The target is the Obg domain of GTP-binding protein 10 from Danio rerio.

Target sequence: GNFVDNVRLYVRGGTGGMGLPRLGGHGGDGGDVWVVAKKDTRLKQIKDKHPDKRFIAGVGSNSSIQALRGAKGEDVEVFAPTGISVTSDHGRMLGELNREGDKLLVAKGGRGGSPQSGFLPNKGQTRNIRLDLKLI

Starting minibinder sequence: MKNKKLTKEENRKISKIVFSDLVEYYKDSAEMRKKFIEFLIDEDKKDLFLEMLDENEEKFSPEIVEEYRKALQ

Modelled complex:
Amino acid sequence: GNFVDNVRLYVRGGTGGMGLPRLGGHGGDGGDVWVVAKKDTRLKQIKDKHPDKRFIAGVGSNSSIQALRGAKGEDVEVFAPTGISVTSDHGRMLGELNREGDKLLVAKGGRGGSPQSGFLPNKGQTRNIRLDLKLI
Amino acid sequence: MKNKKLTKEENRKISKIVFSDLVEYYKDSAEMRKKFIEFLIDEDKKDLFLEMLDENEEKFSPEIVEEYRKALQ
């Protein structure tokens, strides 16, 4: 059997971009990592497409003279079947995805650099998560 | 107005401008310089920063330049 009823993933939000003090520019936020329910998806497909099971969202763009507000980093979407539960590596339930299109944030991107942060950005949230089929 | 995707080299130049601006901004705060150094290491940006520093050495105090060079080797 090739049936897969659970998978463990490493997920990481993108780091934010740097700000630009001279012009008061804000760096863009890092991208988020989402799990998205899709009917015709199996957990095995995640393992097959991404053998390392690592999902890292895009880095936020730095503030620049051409774009004082840096662009948000690209989000990453992990497609999973309906009828799953998602838990963190500490056992905390992050959520359930029961209907097609249900979407769960699993790693938030870091904030971009701003005057309040001294123009340095934050790192994105890093987690190990587990996806489990609820319906057998 | 049309948003144009920047090349890898254009992004490197923008980053160097930001780095140079941050060196000047943090010139009077050892605490912020330490945080900046940690950021450069954590995000694997030390080589690009040192490249910027070598290109602009005369713009900064020798003591600050040496501090960054020592920390980032």

All structures and binding outcomes described here are computed predictions, with no affinity measurements behind them.

## Round 1: Asn3→Lys/Tyr26→Trp

Binder Asn3 lay in a loop and Tyr26 in helix 1. Their contacts were unknown, because the starting design could not be placed reliably on the target. The predicted effect of the pair was negative. The variant could not be placed either, so no contacts explained the result, and the start remained the running best.

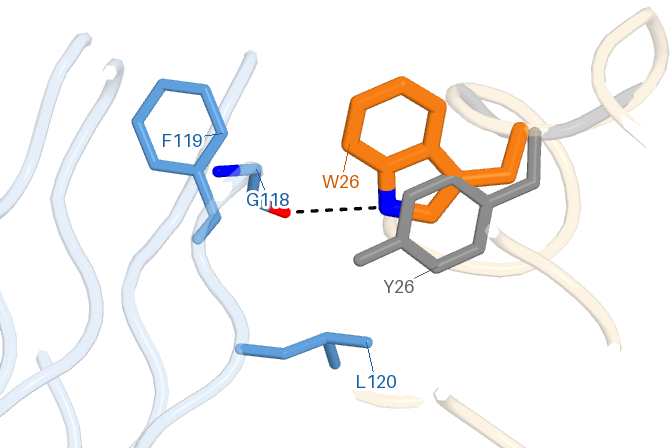
Tyr26→Trp with target Gly118, Phe119 and Leu120, showing the old side chain in gray, the new one in orange and the target's residues in blue. Each close-up shows one of several predicted models, with close polar atoms joined by dashes; the discussion ignores those that don't recur across predictions.

## Round 2: Tyr26→Phe/Glu43→Gly

These edits removed the hydroxyl from binder Tyr26 and the whole side chain from Glu43 in helix 2, neither with known partners. The variant was predicted to bind more weakly than the start and was dropped. Its position was also uncertain. Glycine may have loosened helix 2, but the edits were not tested separately.

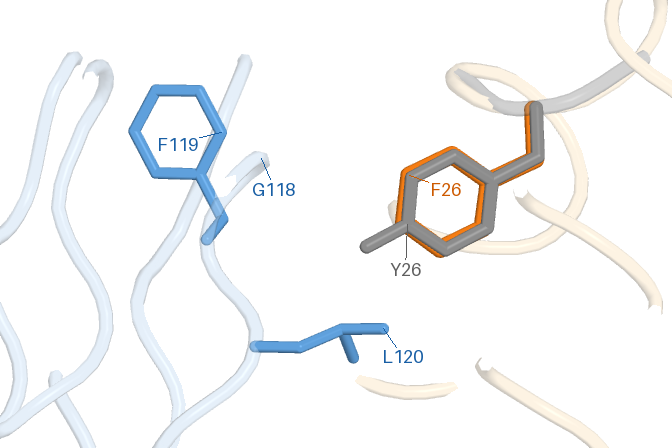
Tyr26→Phe with target Gly118, Phe119 and Leu120.

## Round 3: Tyr25→Ala/Phe36→Leu

Two binder aromatics with undefined contacts, Tyr25 in helix 1 and Phe36 in helix 2, became smaller aliphatic residues. This was predicted to be harmful, and the start was kept. No clear binding mode emerged, so the loss of hydrophobic surface was only a possible cause.

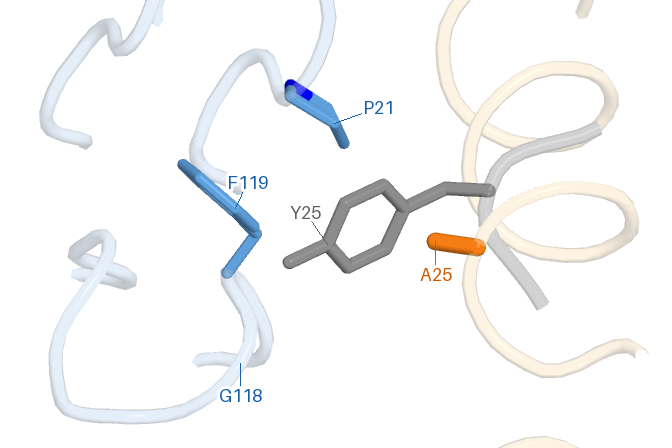
Tyr25→Ala with target Pro21, Gly118 and Phe119.

## Round 4: Phe39→Leu/Lys45→Leu

Leucine replaced both binder Phe39 in helix 2 and Lys45 in helix 3, whose contacts were likewise undefined. The design was predicted to bind better than the start and became the running best, carrying both edits forward.

It now had a well-defined place on the target. Binder Leu39 rested against target Met18 and Pro121, while Leu45 just grazed that methionine. Leucine may have fitted this nonpolar patch better than a rigid ring or a charged side chain, though neither edit could be credited alone.

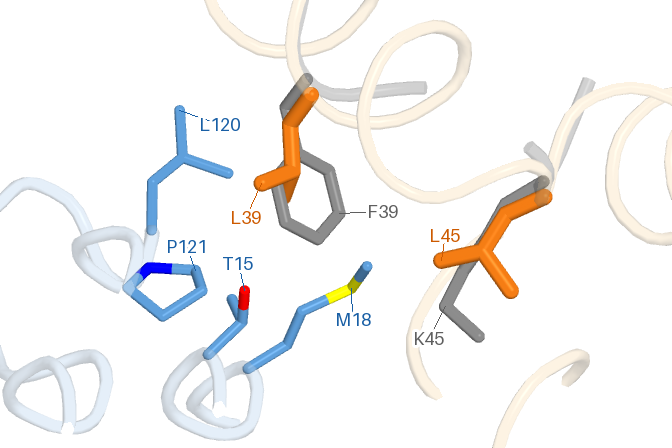
Phe39→Leu/Lys45→Leu with target Thr15, Met18, Leu120 and Pro121.

## Round 5: Ser15→Gln

Binder Ser15, in helix 1, formed a hydrogen bond with target Asn62. With glutamine there, the design was predicted to bind more weakly than the running best, and serine stayed. The variant had no dependable placement. Glutamine can also form hydrogen bonds, so its extra length was the likelier problem.

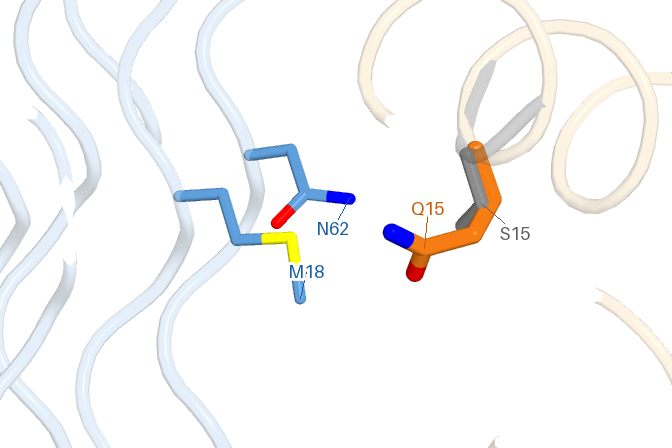
Ser15→Gln with target Met18 and Asn62.

## Round 6: Ile14→Asn/Leu22→Glu

In binder helix 1, Ile14 leaned on target Ser64, and Leu22 lay against target Met18 and Pro21. The predicted effect of making both polar was strongly negative, and the pair was discarded. The binding mode was no longer defined. Burying a carboxylate between methionine and proline would be costly, although the asparagine may also have contributed.

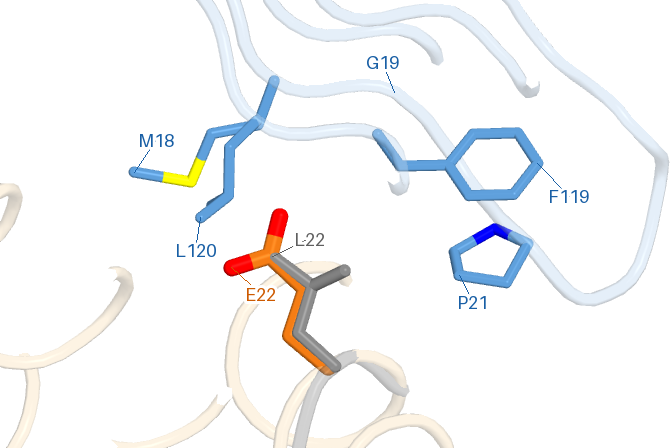
Leu22→Glu, laid onto the earlier design's pose, with target Met18, Pro21, Phe119 and Leu120.

## Round 7: Asp21→Ile/Phe36→Tyr

Binder Asp21, in helix 1, touched target Leu20, Pro21 and Arg22 and made a salt bridge with the arginine. Binder Phe36 covered target Met18 and Leu120. The variant was predicted to bind much worse and was set aside. It could not be positioned with confidence. Isoleucine cannot pair with a charge, and tyrosine brings a hydroxyl to a nonpolar contact, so either could have been responsible.

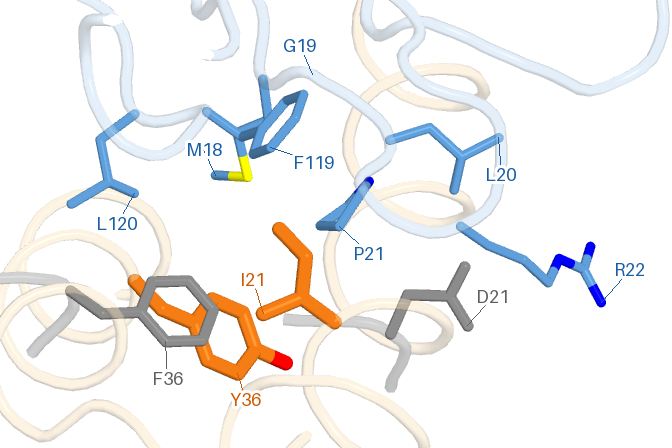
Asp21→Ile/Phe36→Tyr, laid onto the earlier design's pose, with target Met18, Leu20, Pro21, Arg22 and Leu120.

## Round 8: Tyr26→Arg/Phe36→Asp

Binder Tyr26 hydrogen-bonded to the backbone of target Gly118 and touched target Leu120, while binder Phe36 met target Met18 and Leu120. Replacing both with charged residues was predicted to be very harmful, and the round 4 design stood. No reliable complex resulted. Aspartate seemed especially ill suited to that hydrophobic surface, but its share was not isolated.

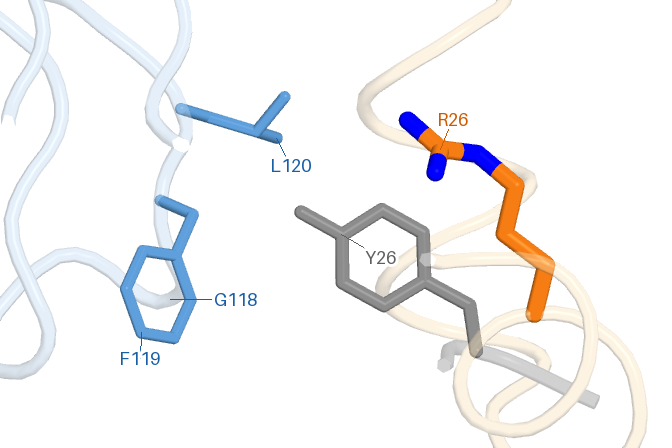
Tyr26→Arg, laid onto the earlier design's pose, with target Gly118, Phe119 and Leu120.

## Round 9: Asp21→Thr/Leu39→Glu

These edits replaced binder Asp21, the charge partner of target Arg22, and binder Leu39, which sat on target Met18 and Pro121. The variant was predicted to bind far more weakly and was not kept. Its placement became uncertain. In effect, a carboxylate had left a site with a complementary charge and appeared at a nonpolar one, and both changes were plausibly costly.

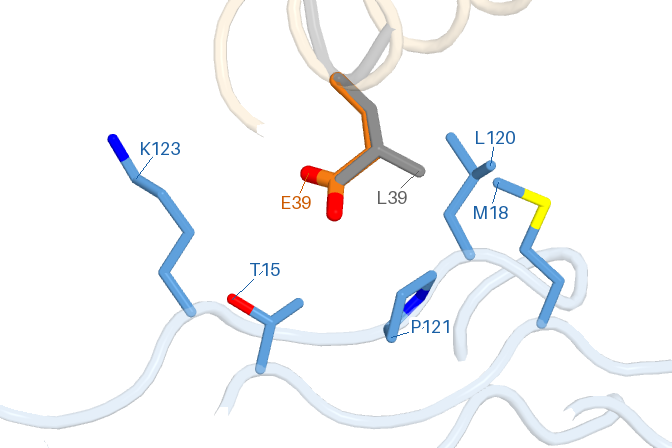
Leu39→Glu, laid onto the earlier design's pose, with target Met18, Leu120, Pro121 and Lys123.

## Round 10: Val18→Asp/Asp42→Glu

Binder Val18, in helix 1, contacted target Met18 and Asn62, and binder Asp42, in helix 2, formed a salt bridge with target Lys123. The pair had a large negative predicted effect and was dropped. The binder had no clear position on the target. Since glutamate preserved the charge at position 42, the new charge beside the methionine was the stronger suspect, though unproven.

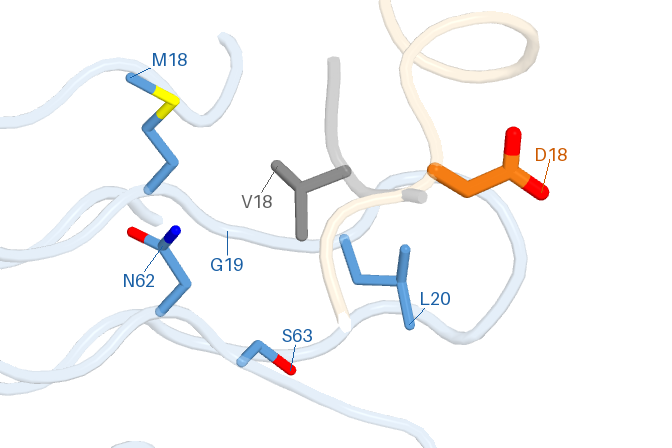
Val18→Asp, laid onto the earlier design's pose, with target Met18, Gly19, Leu20 and Asn62.

## Round 11: Glu43→Leu/Leu45→Ala

Binder Glu43 lay against target Thr15 and hydrogen-bonded to it, while binder Leu45 brushed target Met18. The edited design was predicted to bind worse, leaving the running best unchanged.

Binder Leu43 touched target Thr15 and Val59 but could not form the hydrogen bond, and Ala45 made no lasting contact. Elsewhere, binder Asp21 lost its salt bridge to target Arg22. The added nonpolar contact apparently did not repay these losses.

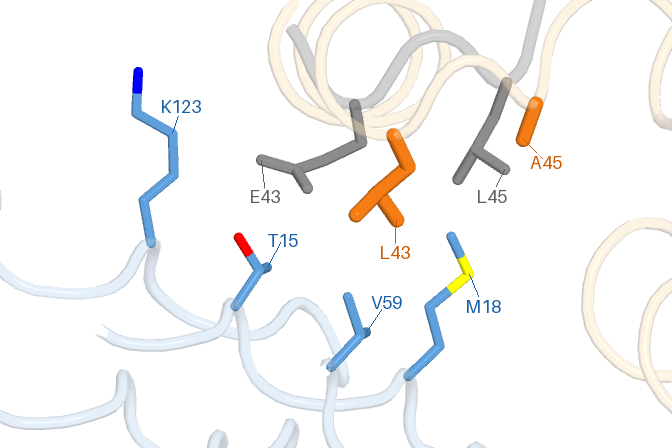
Glu43→Leu/Leu45→Ala with target Thr15, Met18, Val59 and Lys123.

## Round 12: Ile14→His/Lys35→Tyr

Binder Ile14 rested on target Ser64, whereas binder Lys35, in helix 2, only skimmed target Leu120. Rings at both positions were predicted to be very harmful, and neither was retained. The variant lacked a trustworthy placement, so the contacts did not reveal which edit mattered or why.

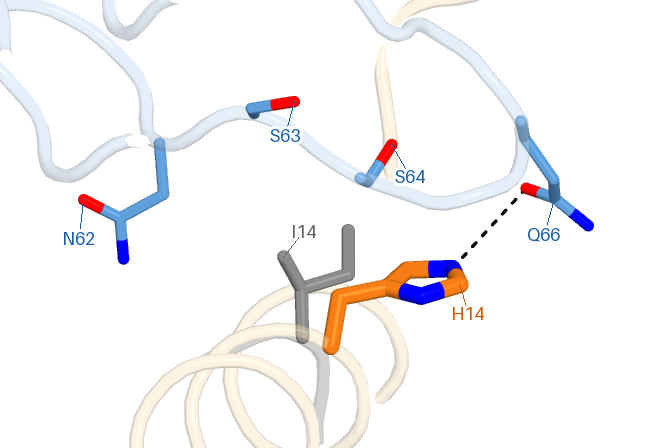
Ile14→His with target Asn62, Ser63, Ser64 and Gln66.

## Round 13: Ile14→Leu/Ile41→Lys

Binder Ile14, against target Ser64, was changed along with binder Ile41, a helix 2 residue with no consistent target contact. The result was predicted to bind more tightly, and it replaced the round 4 design as the running best.

Binder Leu14 still met target Ser64, and Lys41 still had no steady partner, so the contacts did not explain the gain. Leucine and lysine both favor helices more than β-branched isoleucine does, and either might have steadied the binder's fold.

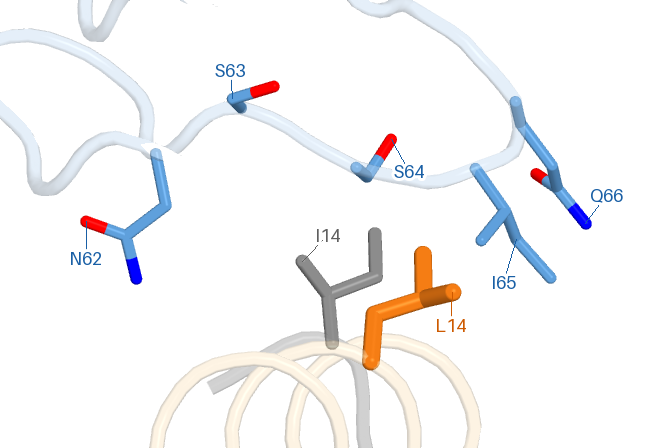
Ile14→Leu with target Asn62, Ser63, Ser64, Ile65 and Gln66.

## Round 14: Leu45→Phe

From helix 3, binder Leu45 made only glancing contact with target Met18. With phenylalanine there, the design was predicted to bind much worse, so leucine stayed. The ring engaged the methionine more fully, but binder Asp21 lost its contact with target Pro21. The extra bulk may have shifted the binder, gaining a local contact at the expense of the overall fit.

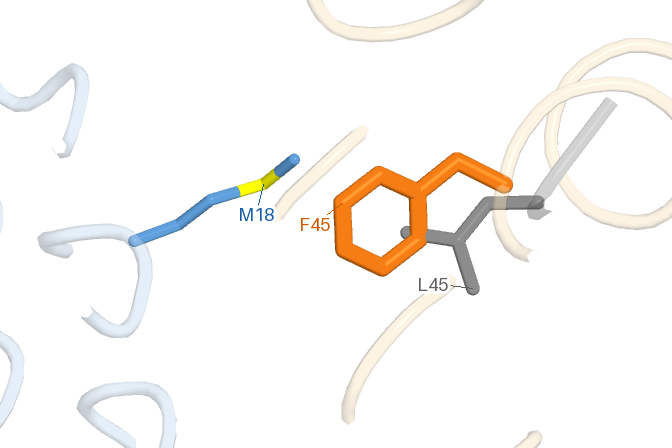
Leu45→Phe with target Met18.

## Round 15: Tyr26→His

Binder Tyr26 made a hydrogen bond to the backbone of target Gly118 and lay against target Leu120. Histidine, introduced alone, was predicted to be very helpful and was carried into the new running best.

His26 kept the hydrogen bond and settled against target Gly118 itself. Binder Leu22 gained contacts with target Phe119 and Leu120, and binder Tyr25 reached target Gly118, which binder Met32 no longer touched. The smaller ring probably let helix 1 sit closer to this target loop while still satisfying its backbone.

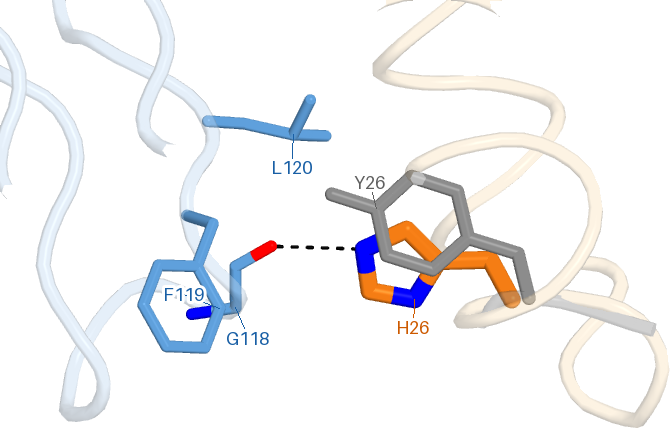
Tyr26→His with target Gly118, Phe119 and Leu120.

## Round 16: Asp21→Glu/Glu43→His

In the running best, binder Asp21 touched target Leu20, Pro21 and Arg22, and now hydrogen-bonded to the arginine's backbone. Binder Glu43 hydrogen-bonded to target Thr15. The variant was predicted to bind far more weakly and was discarded.

Binder Glu21 kept the same neighbors but traded the backbone bond for a salt bridge with target Arg22, and binder His43 preserved the contact and bond with target Thr15. The lost backbone bond or the lost charge at position 43 may have mattered, but such similar contacts explained little of so large a drop.

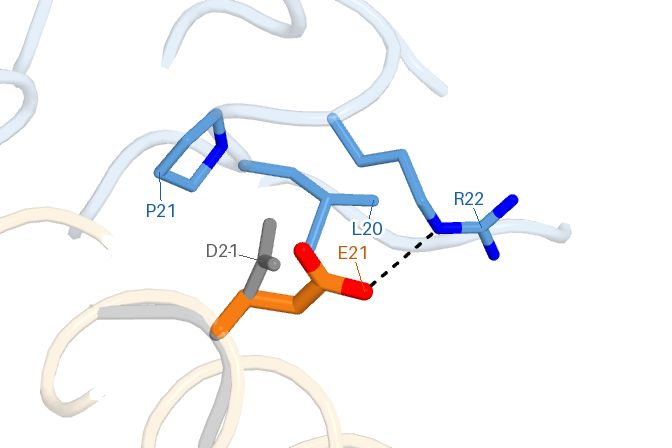
Asp21→Glu with target Leu20, Pro21 and Arg22.

## Round 17: Ser15→Leu

Binder Ser15 by now touched target Asn62 only lightly. The predicted effect of leucine was strongly negative, and serine was kept. The variant could not be placed reliably. Together with the glutamine of round 5, this suggested that the site had little room for a larger side chain, polar or not.

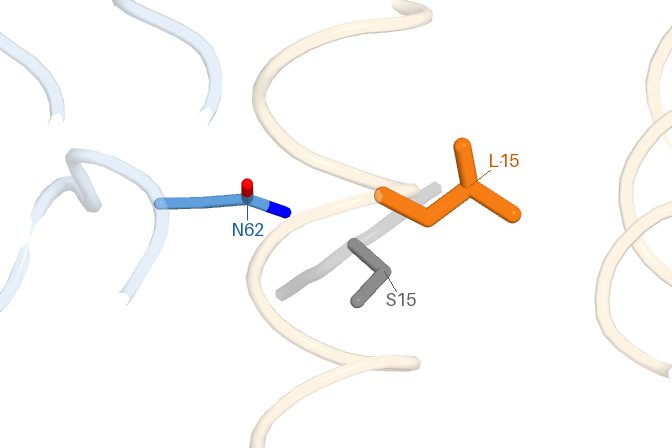
Ser15→Leu, laid onto the earlier design's pose, with target Asn62.

## Round 18: Asp21→Trp

Binder Asp21, lying along target Leu20, Pro21 and Arg22 and bonded to the arginine's backbone, was changed on its own. Tryptophan was predicted to be very harmful and was not adopted. No well-defined complex remained. The indole probably crowded this stretch of the target and could not replace the carboxylate as a hydrogen-bond acceptor.

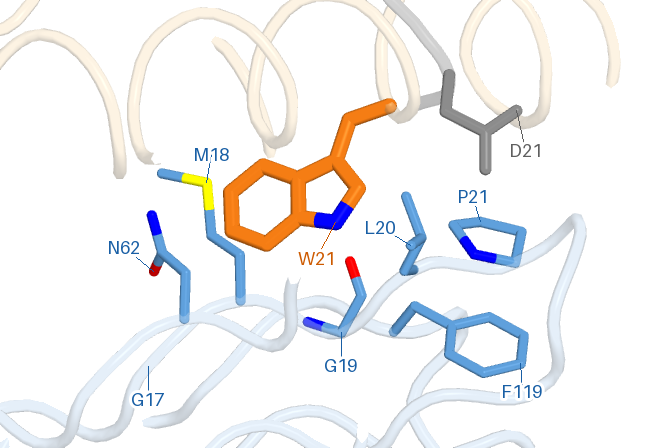
Asp21→Trp, laid onto the earlier design's pose, with target Met18, Gly19, Leu20 and Pro21.

## Round 19: Val18→Ala

Binder Val18 sat against target Met18. Trimmed to alanine at this position, the design was predicted to bind much worse, and valine stayed. Ala18 only brushed target Met18, Gly19 and Leu20, and binder Phe36 and Leu39 both lost contact with the methionine. Valine therefore seemed to hold together a hydrophobic cluster around it, which also fitted the aspartate result in round 10.

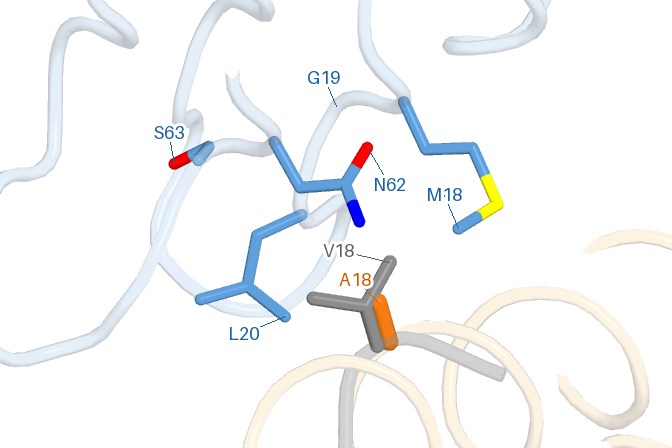
Val18→Ala with target Met18, Gly19, Leu20 and Asn62.

## The overall best design

The round 15 design was the best overall and was predicted to bind far better than the start, with a confidently modelled interface. It carried Ile14→Leu/Tyr26→His/Phe39→Leu/Ile41→Lys/Lys45→Leu.

Final sequence: MKNKKLTKEENRKLSKIVFSDLVEYHKDSAEMRKKFIELLKDEDLKDLFLEMLDENEEKFSPEIVEEYRKALQ

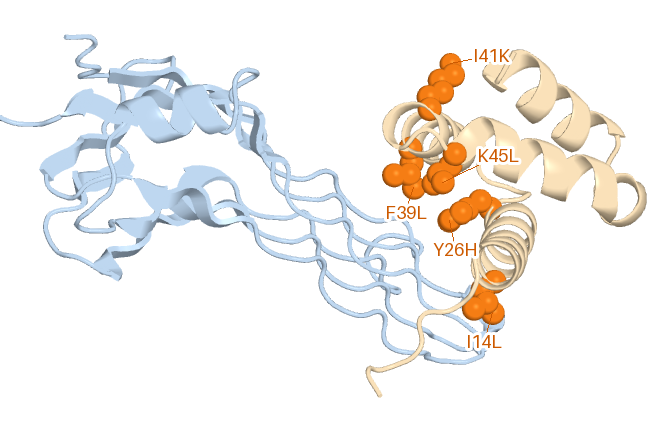
The final complex, with the target in pale blue, the binder in pale orange and the side chains that differ from the start as orange spheres.

## What this target wants from a binder

The predictions favored a hydrophobic face on helices 1 and 2, centered on target Met18. Binder Val18, Phe19, Leu22, Phe36 and Leu39 surrounded that methionine. Binder Leu22, Tyr25, Met32, Phe36 and Leu39 covered the target loop from Gly118 to Pro121, and the first two also met target Pro21. Val18 had direct support from a single edit, whereas Phe19 and Met32 were never varied.

Around this core, the predictions favored compact polar side chains on the binder: histidine at 26 for the backbone of target Gly118, aspartate at 21 for target Arg22, and serine at 15 beside target Asn62. Binder Asp42 paired with target Lys123, Glu43 bonded to target Thr15, and Leu14 rested on target Ser64, although those three positions were changed only alongside others.

The predictions disfavored added bulk at binder positions 15, 21 and 45, and a smaller side chain at 18. Every variant with an acidic residue at 18, 22, 36 or 39 was predicted to bind much worse, though each carried a second edit. Overall, they favored keeping the core nonpolar and closely fitted, with polar groups sized to reach their partners without displacing their neighbors.